Engineer: The surface our nanobody covers on the pyocin activator protein PrtN consists of the N-terminus, the first helix, the loop after it and a few neighbouring helical residues.

The target is: MNTQFALLAQYETTTIPLKDVCEEFFGVKKNTAEQQAKAGTFPVPTFKLRDSERSPTLIHVSDLAEYIDARYKQAKEEWTAVNTPAA

The starting binder is: QVQLQESGGGLVQAGGSLRLSCTTSGFTSSLKLVSWFRQAPGEEREFVGAIDPKLGVTDYADSVKGRFTISRDNAKNTFYLQMNSLKTEDTAVYYCAAMTKVDVFRLDLEAFDYWGQGTQVTVSS

Analyst: Every structure and change in binding I describe is a prediction, not a measurement. Numbering runs sequentially along each chain, without an antibody scheme. Each mutant is compared with the parent sequence, the best design so far.

Engineer: Take Leu33→Ile in CDR1, Asp59→Glu in CDR2 and Val102→Asn in CDR3. On the target, Leu33 touches Met1 and Phe5, Asp59 meets Asn2 and Phe5, and Val102 covers Ala9 and Gln10.

Analyst: Predicted binding is far weaker. The complex can't be modelled reliably, so contacts can't tell us which edit is responsible.

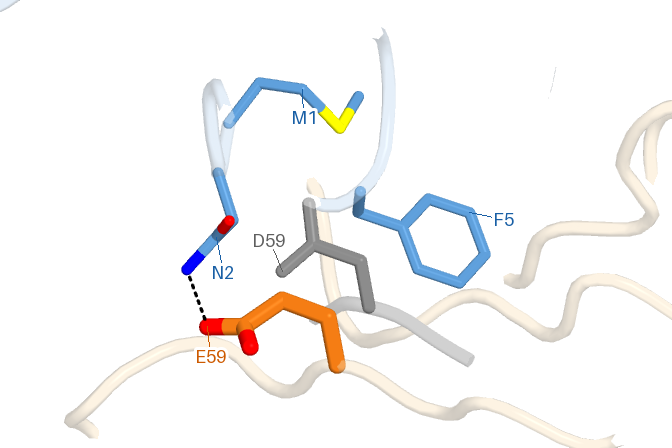
Asp59→Glu beside target Met1, Asn2 and Phe5, with the old side chain gray, the new one orange and target residues blue. Only one of the repeated predictions is pictured each time, with dashes for its possible hydrogen bonds; the discussion ignores those that don't recur across predictions.

Engineer: What about Asp52→Ile in CDR2? The aspartate only grazes target Phe5, Leu8 and Ala9.

Analyst: It is predicted to boost binding and joins the parent sequence. Isoleucine rests against all three, and binder Lys32 gains a hydrogen bond to the backbone of target Gln10. This nonpolar helix face probably prefers a hydrocarbon to a carboxylate, which is costly to take out of water.

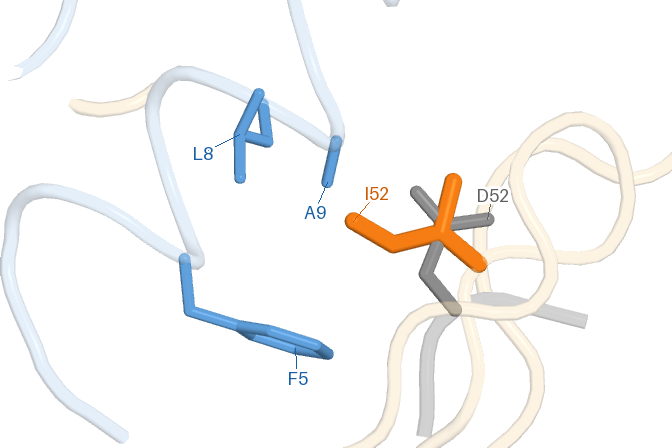
Asp52→Ile with target Phe5, Leu8 and Ala9.

Engineer: And Leu55→Val in CDR2? Leucine lies against target Leu8 and Glu12.

Analyst: Predicted binding is weaker. Valine keeps Leu8 but loses Glu12 here, suggesting that the shorter side chain fills this spot less well.

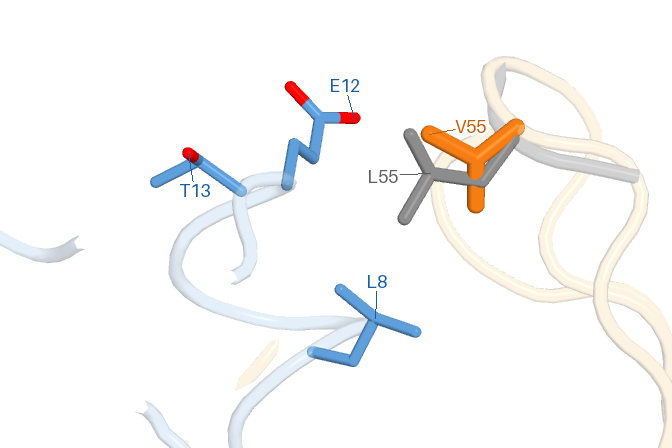
Leu55→Val with target Leu8, Glu12 and Thr13.

Engineer: Suppose Leu55→Val comes with Lys32→Gln in CDR1 and Val104→Asp in CDR3. Lys32 contacts target Gln10 and Glu12. Val104 sits among target Ala6, Leu7, Gln10 and Phe25, its backbone hydrogen-bonded to Gln10.

Analyst: That is predicted to diminish binding. Gln32 preserves lysine's contacts, and Val55 reaches Glu12 this time, but Asp104 retains only a faint touch on Gln10. A charge likely suits that hydrophobic patch poorly, though its effect isn't isolated.

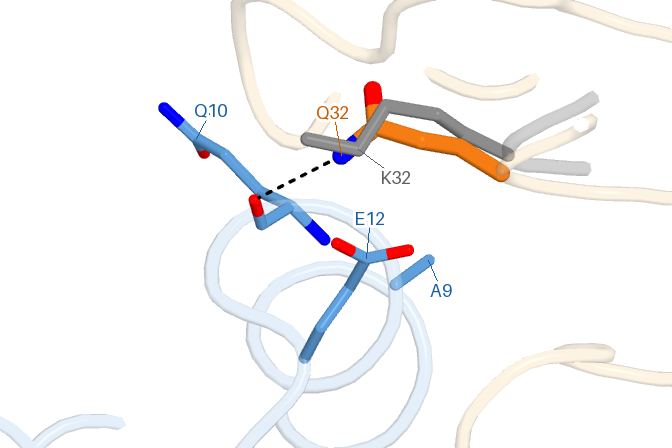
Lys32→Gln with target Ala9, Gln10 and Glu12.

Engineer: How about Ser35→Asp in CDR1, Val57→Ala in CDR2 and Val102→Leu? On the target, Ser35 brushes Met1, Val57 leans on Phe5, and Val102 covers Ala9 and Gln10.

Analyst: The combination is predicted to be damaging. Asp35 stays marginal and Leu102 keeps both partners, but Ala57 and binder Leu33 lose their packing against Phe5, and Lys32 loses its hydrogen bond. Uncovering the aromatic ring may contribute.

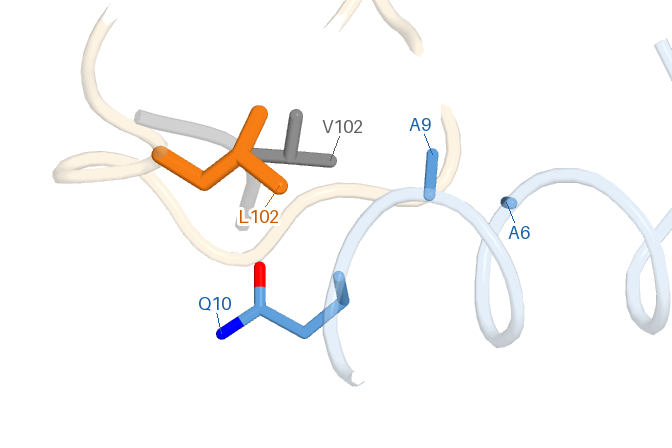
Val102→Leu with target Ala6, Ala9 and Gln10.

Engineer: In CDR3, Asp103 sits near target Glu24, another negative charge. What does Asp103→His do?

Analyst: Predicted binding is stronger, and the edit is carried forward. Histidine touches target Gln10 and Glu24 and hydrogen-bonds to the latter. Replacing repulsion with a hydrogen bond plausibly outweighs losses elsewhere, including binder Lys54's salt bridge to target Glu12.

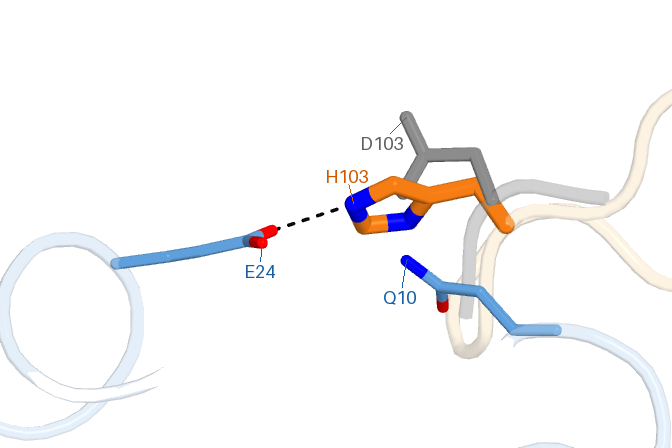
Asp103→His with target Gln10 and Glu24.

Engineer: Consider Ile52→Asn, Val102→Thr and Val104→Tyr. Between them, the existing residues cover the target helix from Phe5 to Gln10, plus Phe25.

Analyst: This mutant is predicted to be severely damaging, and no dependable bound arrangement emerges. Added polarity at two nonpolar contacts and extra bulk at the third could each hurt, but that is inference from chemistry alone.

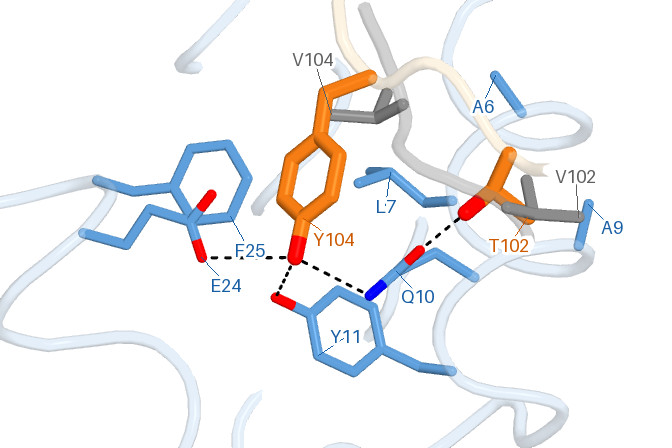
Val104→Tyr and Val102→Thr with target residues including Ala6, Leu7, Ala9, Gln10 and Phe25.

Engineer: What if Leu55, against target Leu8 and Glu12, takes a positive charge through Leu55→Arg?

Analyst: The edit is predicted to diminish binding. Arginine keeps Leu8 but loses Glu12, which pairs with binder Lys54 instead. Leucine's shape seems to matter more here than an opportunity to match charges.

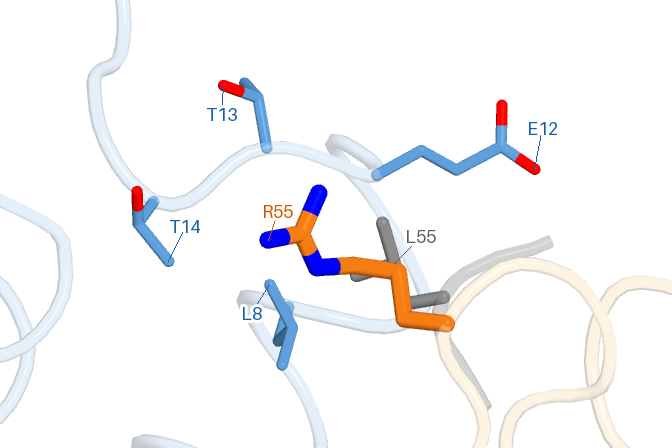
Leu55→Arg with target Leu8, Glu12, Thr13 and Thr14.

Engineer: Within CDR3, take His103→Ser, Leu107→Thr and Phe112→Tyr. On the target, His103 meets Gln10 and Glu24, Leu107 touches Met1 and Ala6, and Phe112 reaches Met1.

Analyst: Together they are predicted to be tolerated, with no gain, so the parent sequence stays. Ser103 loses the Glu24 bond, Thr107 keeps only Met1, and Tyr112 hardly reaches it. The contacts don't explain why those losses cost so little.

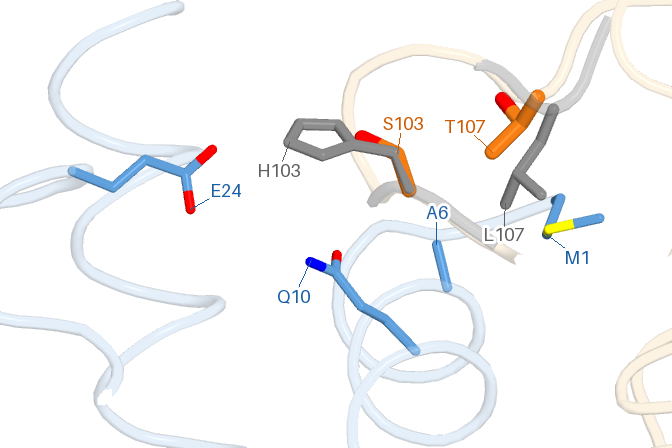
Leu107→Thr and His103→Ser with target Met1, Ala6, Gln10 and Glu24.

Engineer: And Asp59→Gly? The aspartate currently rests on target Phe5.

Analyst: Predicted binding is essentially unchanged, and the edit isn't kept. Glycine makes little contact with Phe5, so aspartate probably contributes little in this parent sequence.

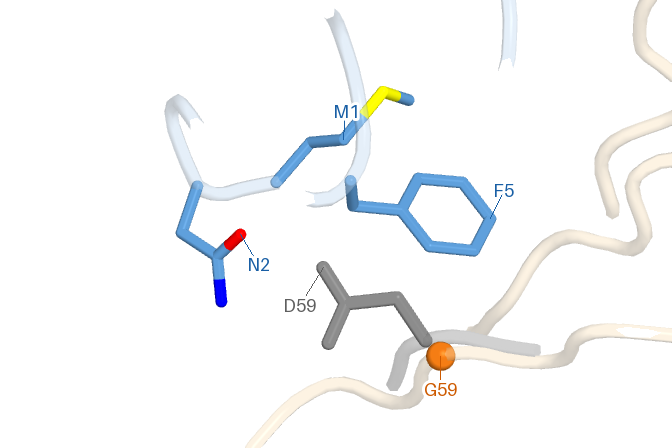
Asp59→Gly with target Met1, Asn2 and Phe5.

Engineer: What about Phe112→Met, where the ring touches target Met1?

Analyst: It is predicted to be neutral, so phenylalanine stays. Met112 has no lasting target contact, which suggests this position is peripheral.

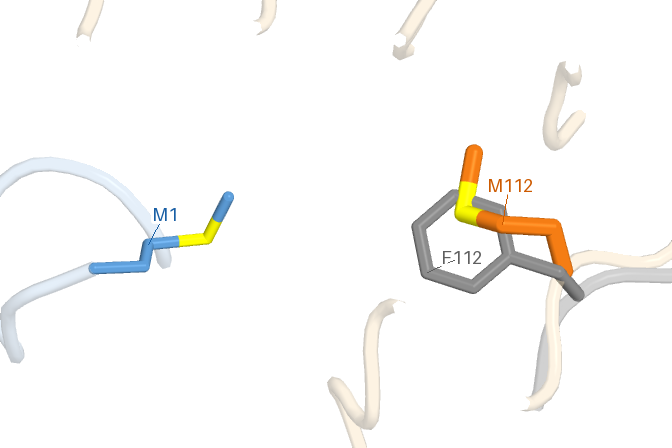
Phe112→Met with target Met1.

Engineer: Now combine Ile51→Val in CDR2 with Leu55→Tyr and Val102→Asn. On the target, Ile51 skims Phe5, Leu55 meets Leu8 and Glu12, and Val102 covers Ala9 and Gln10.

Analyst: Predicted binding is much weaker. Tyr55 keeps both partners and adds a hydrogen bond to the Glu12 backbone, while Val51 remains marginal. Asn102, however, loses Ala9 and scarcely meets Gln10. Both mutants containing Asn102 fare very poorly, hinting at a need for nonpolar packing there, though neither isolates it.

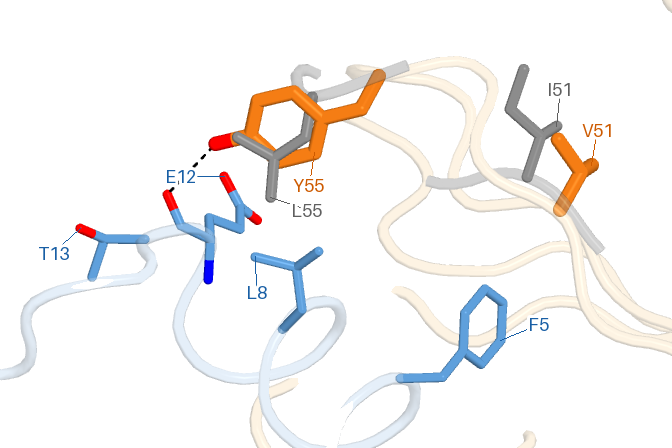
Leu55→Tyr and Ile51→Val with target Phe5, Leu8, Glu12 and Thr13.

Engineer: How do Val57→Asp and Asp108→Gly fare? Val57 touches target Phe5, while Asp108 in CDR3 has no consistent target partner.

Analyst: The pair is predicted to be advantageous, and both enter the parent sequence. Asp57 lies against target Leu8, and Gly108 stays off the interface. Binder Lys54 regains its salt bridge to Glu12, and Asp59 hydrogen-bonds to target Asn2. The benefit may be indirect, and I can't assign it to either edit.

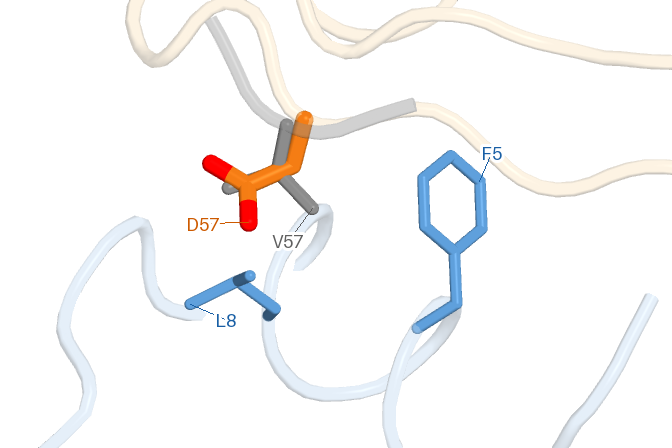
Val57→Asp with target Phe5 and Leu8.

Engineer: Then what does Asp59→Leu do, with aspartate now bonded to target Asn2 and touching Phe5?

Analyst: Predicted binding is about the same, so Asp59 remains. Leucine gives up the hydrogen bonds but contacts target Met1 as well as Phe5. Nonpolar packing apparently compensates for the lost polar interactions.

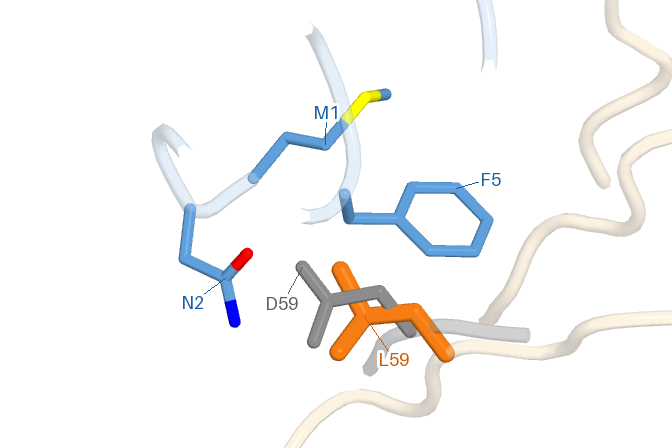
Asp59→Leu with target Met1, Asn2 and Phe5.

Engineer: Take Leu33→Ile, Ala50→Pro in CDR2 and Val104→Pro. On the target, Leu33 touches Met1 and Phe5, Ala50 touches Phe5, and Val104 meets Ala6, Leu7 and Phe25 while bonding to Gln10.

Analyst: They are predicted to diminish binding greatly. Ile33 trades Phe5 for Ala9, Pro50 keeps Phe5, and Pro104 loses most packing along with the backbone hydrogen bond. Proline's rigid ring and missing amide hydrogen could explain that, although the other edits may share the blame.

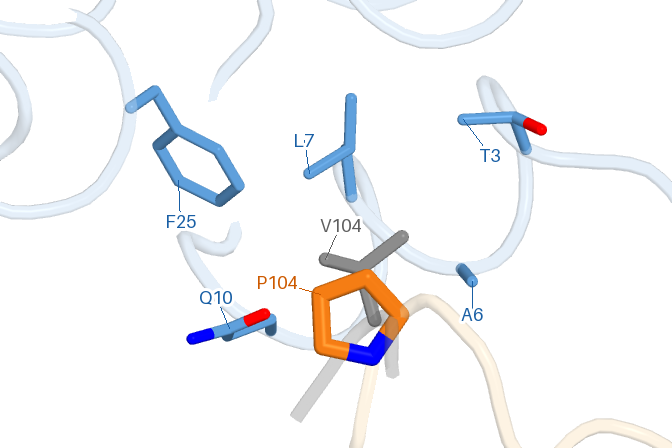
Val104→Pro with target Thr3, Ala6, Leu7, Gln10 and Phe25.

Engineer: And His103→Asn alone? Histidine lies on target Gln10 and hydrogen-bonds to Glu24.

Analyst: That is predicted to be damaging. Asparagine only brushes Gln10 and loses the bond, while binder Phe105 loses target Ile68. Histidine probably spans this gap better, yet the tolerated mutant containing Ser103 suggests it isn't indispensable.

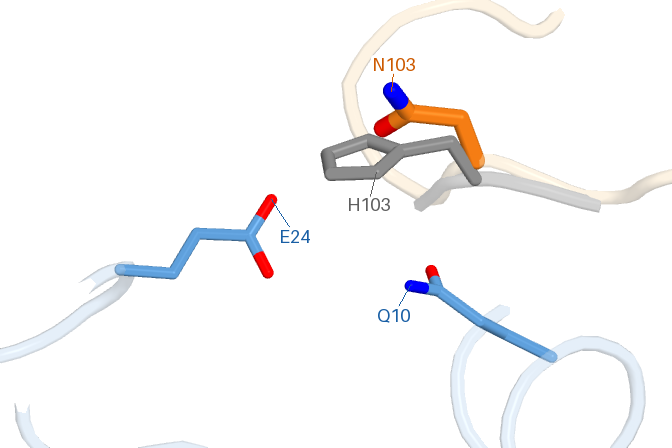
His103→Asn with target Gln10 and Glu24.

Engineer: What about Asp57→Tyr, Asp59→Trp and Phe112→Tyr? Asp57 touches target Leu8, Asp59 engages Asn2 and Phe5, and Phe112 now has no stable contact.

Analyst: Predicted binding is stronger, and this becomes the parent sequence. Tyr57 covers Phe5 and Leu8, Trp59 spreads across Met1, Asn2 and Phe5, and Tyr112 just grazes Met1. Broad aromatic packing likely outweighs the lost Asn2 hydrogen bonds and Lys54 salt bridge, though no edit is isolated.

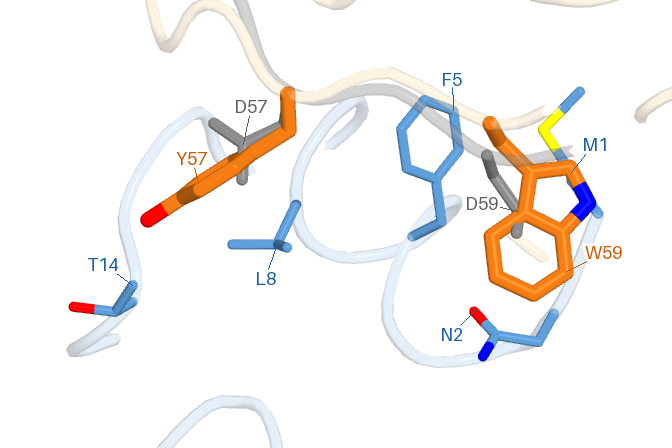
Asp59→Trp and Asp57→Tyr with target Met1, Asn2, Phe5, Leu8 and Thr14.

Engineer: Between those aromatics, Thr58 makes glancing contact with target Phe5. What of Thr58→Asn?

Analyst: It is predicted to be tolerated without benefit, so threonine stays. Asparagine is equally marginal against Phe5, presumably leaving the packing to its neighbours.

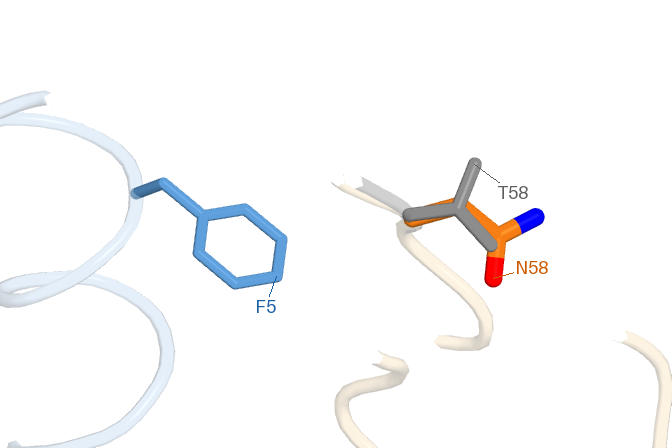
Thr58→Asn with target Phe5.

Engineer: Consider Trp59→Thr, Val104→Leu and, also in CDR3, Phe105→Leu. On the target, Trp59 covers Met1, Asn2 and Phe5; Val104 meets Thr3, Ala6, Leu7, Gln10 and Phe25; and Phe105 touches Phe25 and Ile68.

Analyst: Predicted binding is far weaker. Thr59 keeps only Phe5, Leu104 keeps Leu7 and Phe25 without the Gln10 bond, and Leu105 disengages. Binder His103 also loses its bond to Glu24. Shrinking two aromatics while enlarging a snug valine may loosen both CDR2 and CDR3.

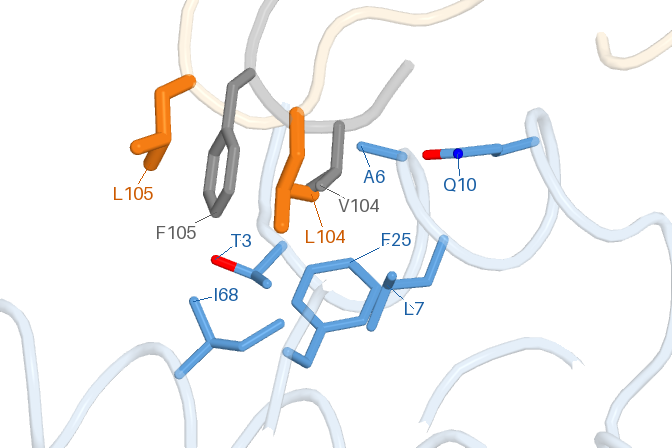
Val104→Leu and Phe105→Leu with target Thr3, Ala6, Leu7, Gln10, Phe25 and Ile68.

Engineer: Which design ranks highest overall?

Analyst: The one carrying Asp52→Ile, Val57→Tyr, Asp59→Trp, Asp103→His, Asp108→Gly and Phe112→Tyr relative to the start. Its predicted binding is far stronger than the starting binder's, and its interface is modelled with confidence.

Its sequence is: QVQLQESGGGLVQAGGSLRLSCTTSGFTSSLKLVSWFRQAPGEEREFVGAIIPKLGYTWYADSVKGRFTISRDNAKNTFYLQMNSLKTEDTAVYYCAAMTKVHVFRLGLEAYDYWGQGTQVTVSS

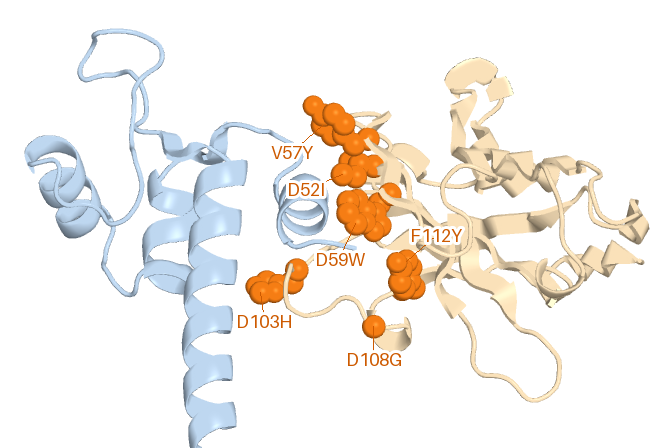
The whole final complex, with the target pale blue, the binder pale orange and side chains that differ from the start as orange spheres.

Engineer: So what does this target want from a binder?

Analyst: The predictions favor broad nonpolar cover over target Met1, Phe5, Leu8 and Ala9. The binder supplies it with isoleucine at 52, leucine at 55 and aromatics at 57 and 59, supported by Leu33, Phe47, Ala50 and Leu107.

In CDR3 they favor valine at 102, a compact Val104 whose backbone bonds to target Gln10, and Phe105 against target Phe25 and Ile68, although that evidence comes from combined edits. Beside target Glu24, histidine at 103 is preferred to aspartate or asparagine. Binder positions 58 and 112 look permissive.

They argue against aspartate at 52, valine or arginine at 55 and, less certainly, polar residues at 102 or charge, proline or extra bulk at 104. An added salt bridge to target Glu12 doesn't reliably improve predicted binding, so close hydrophobic fit comes first.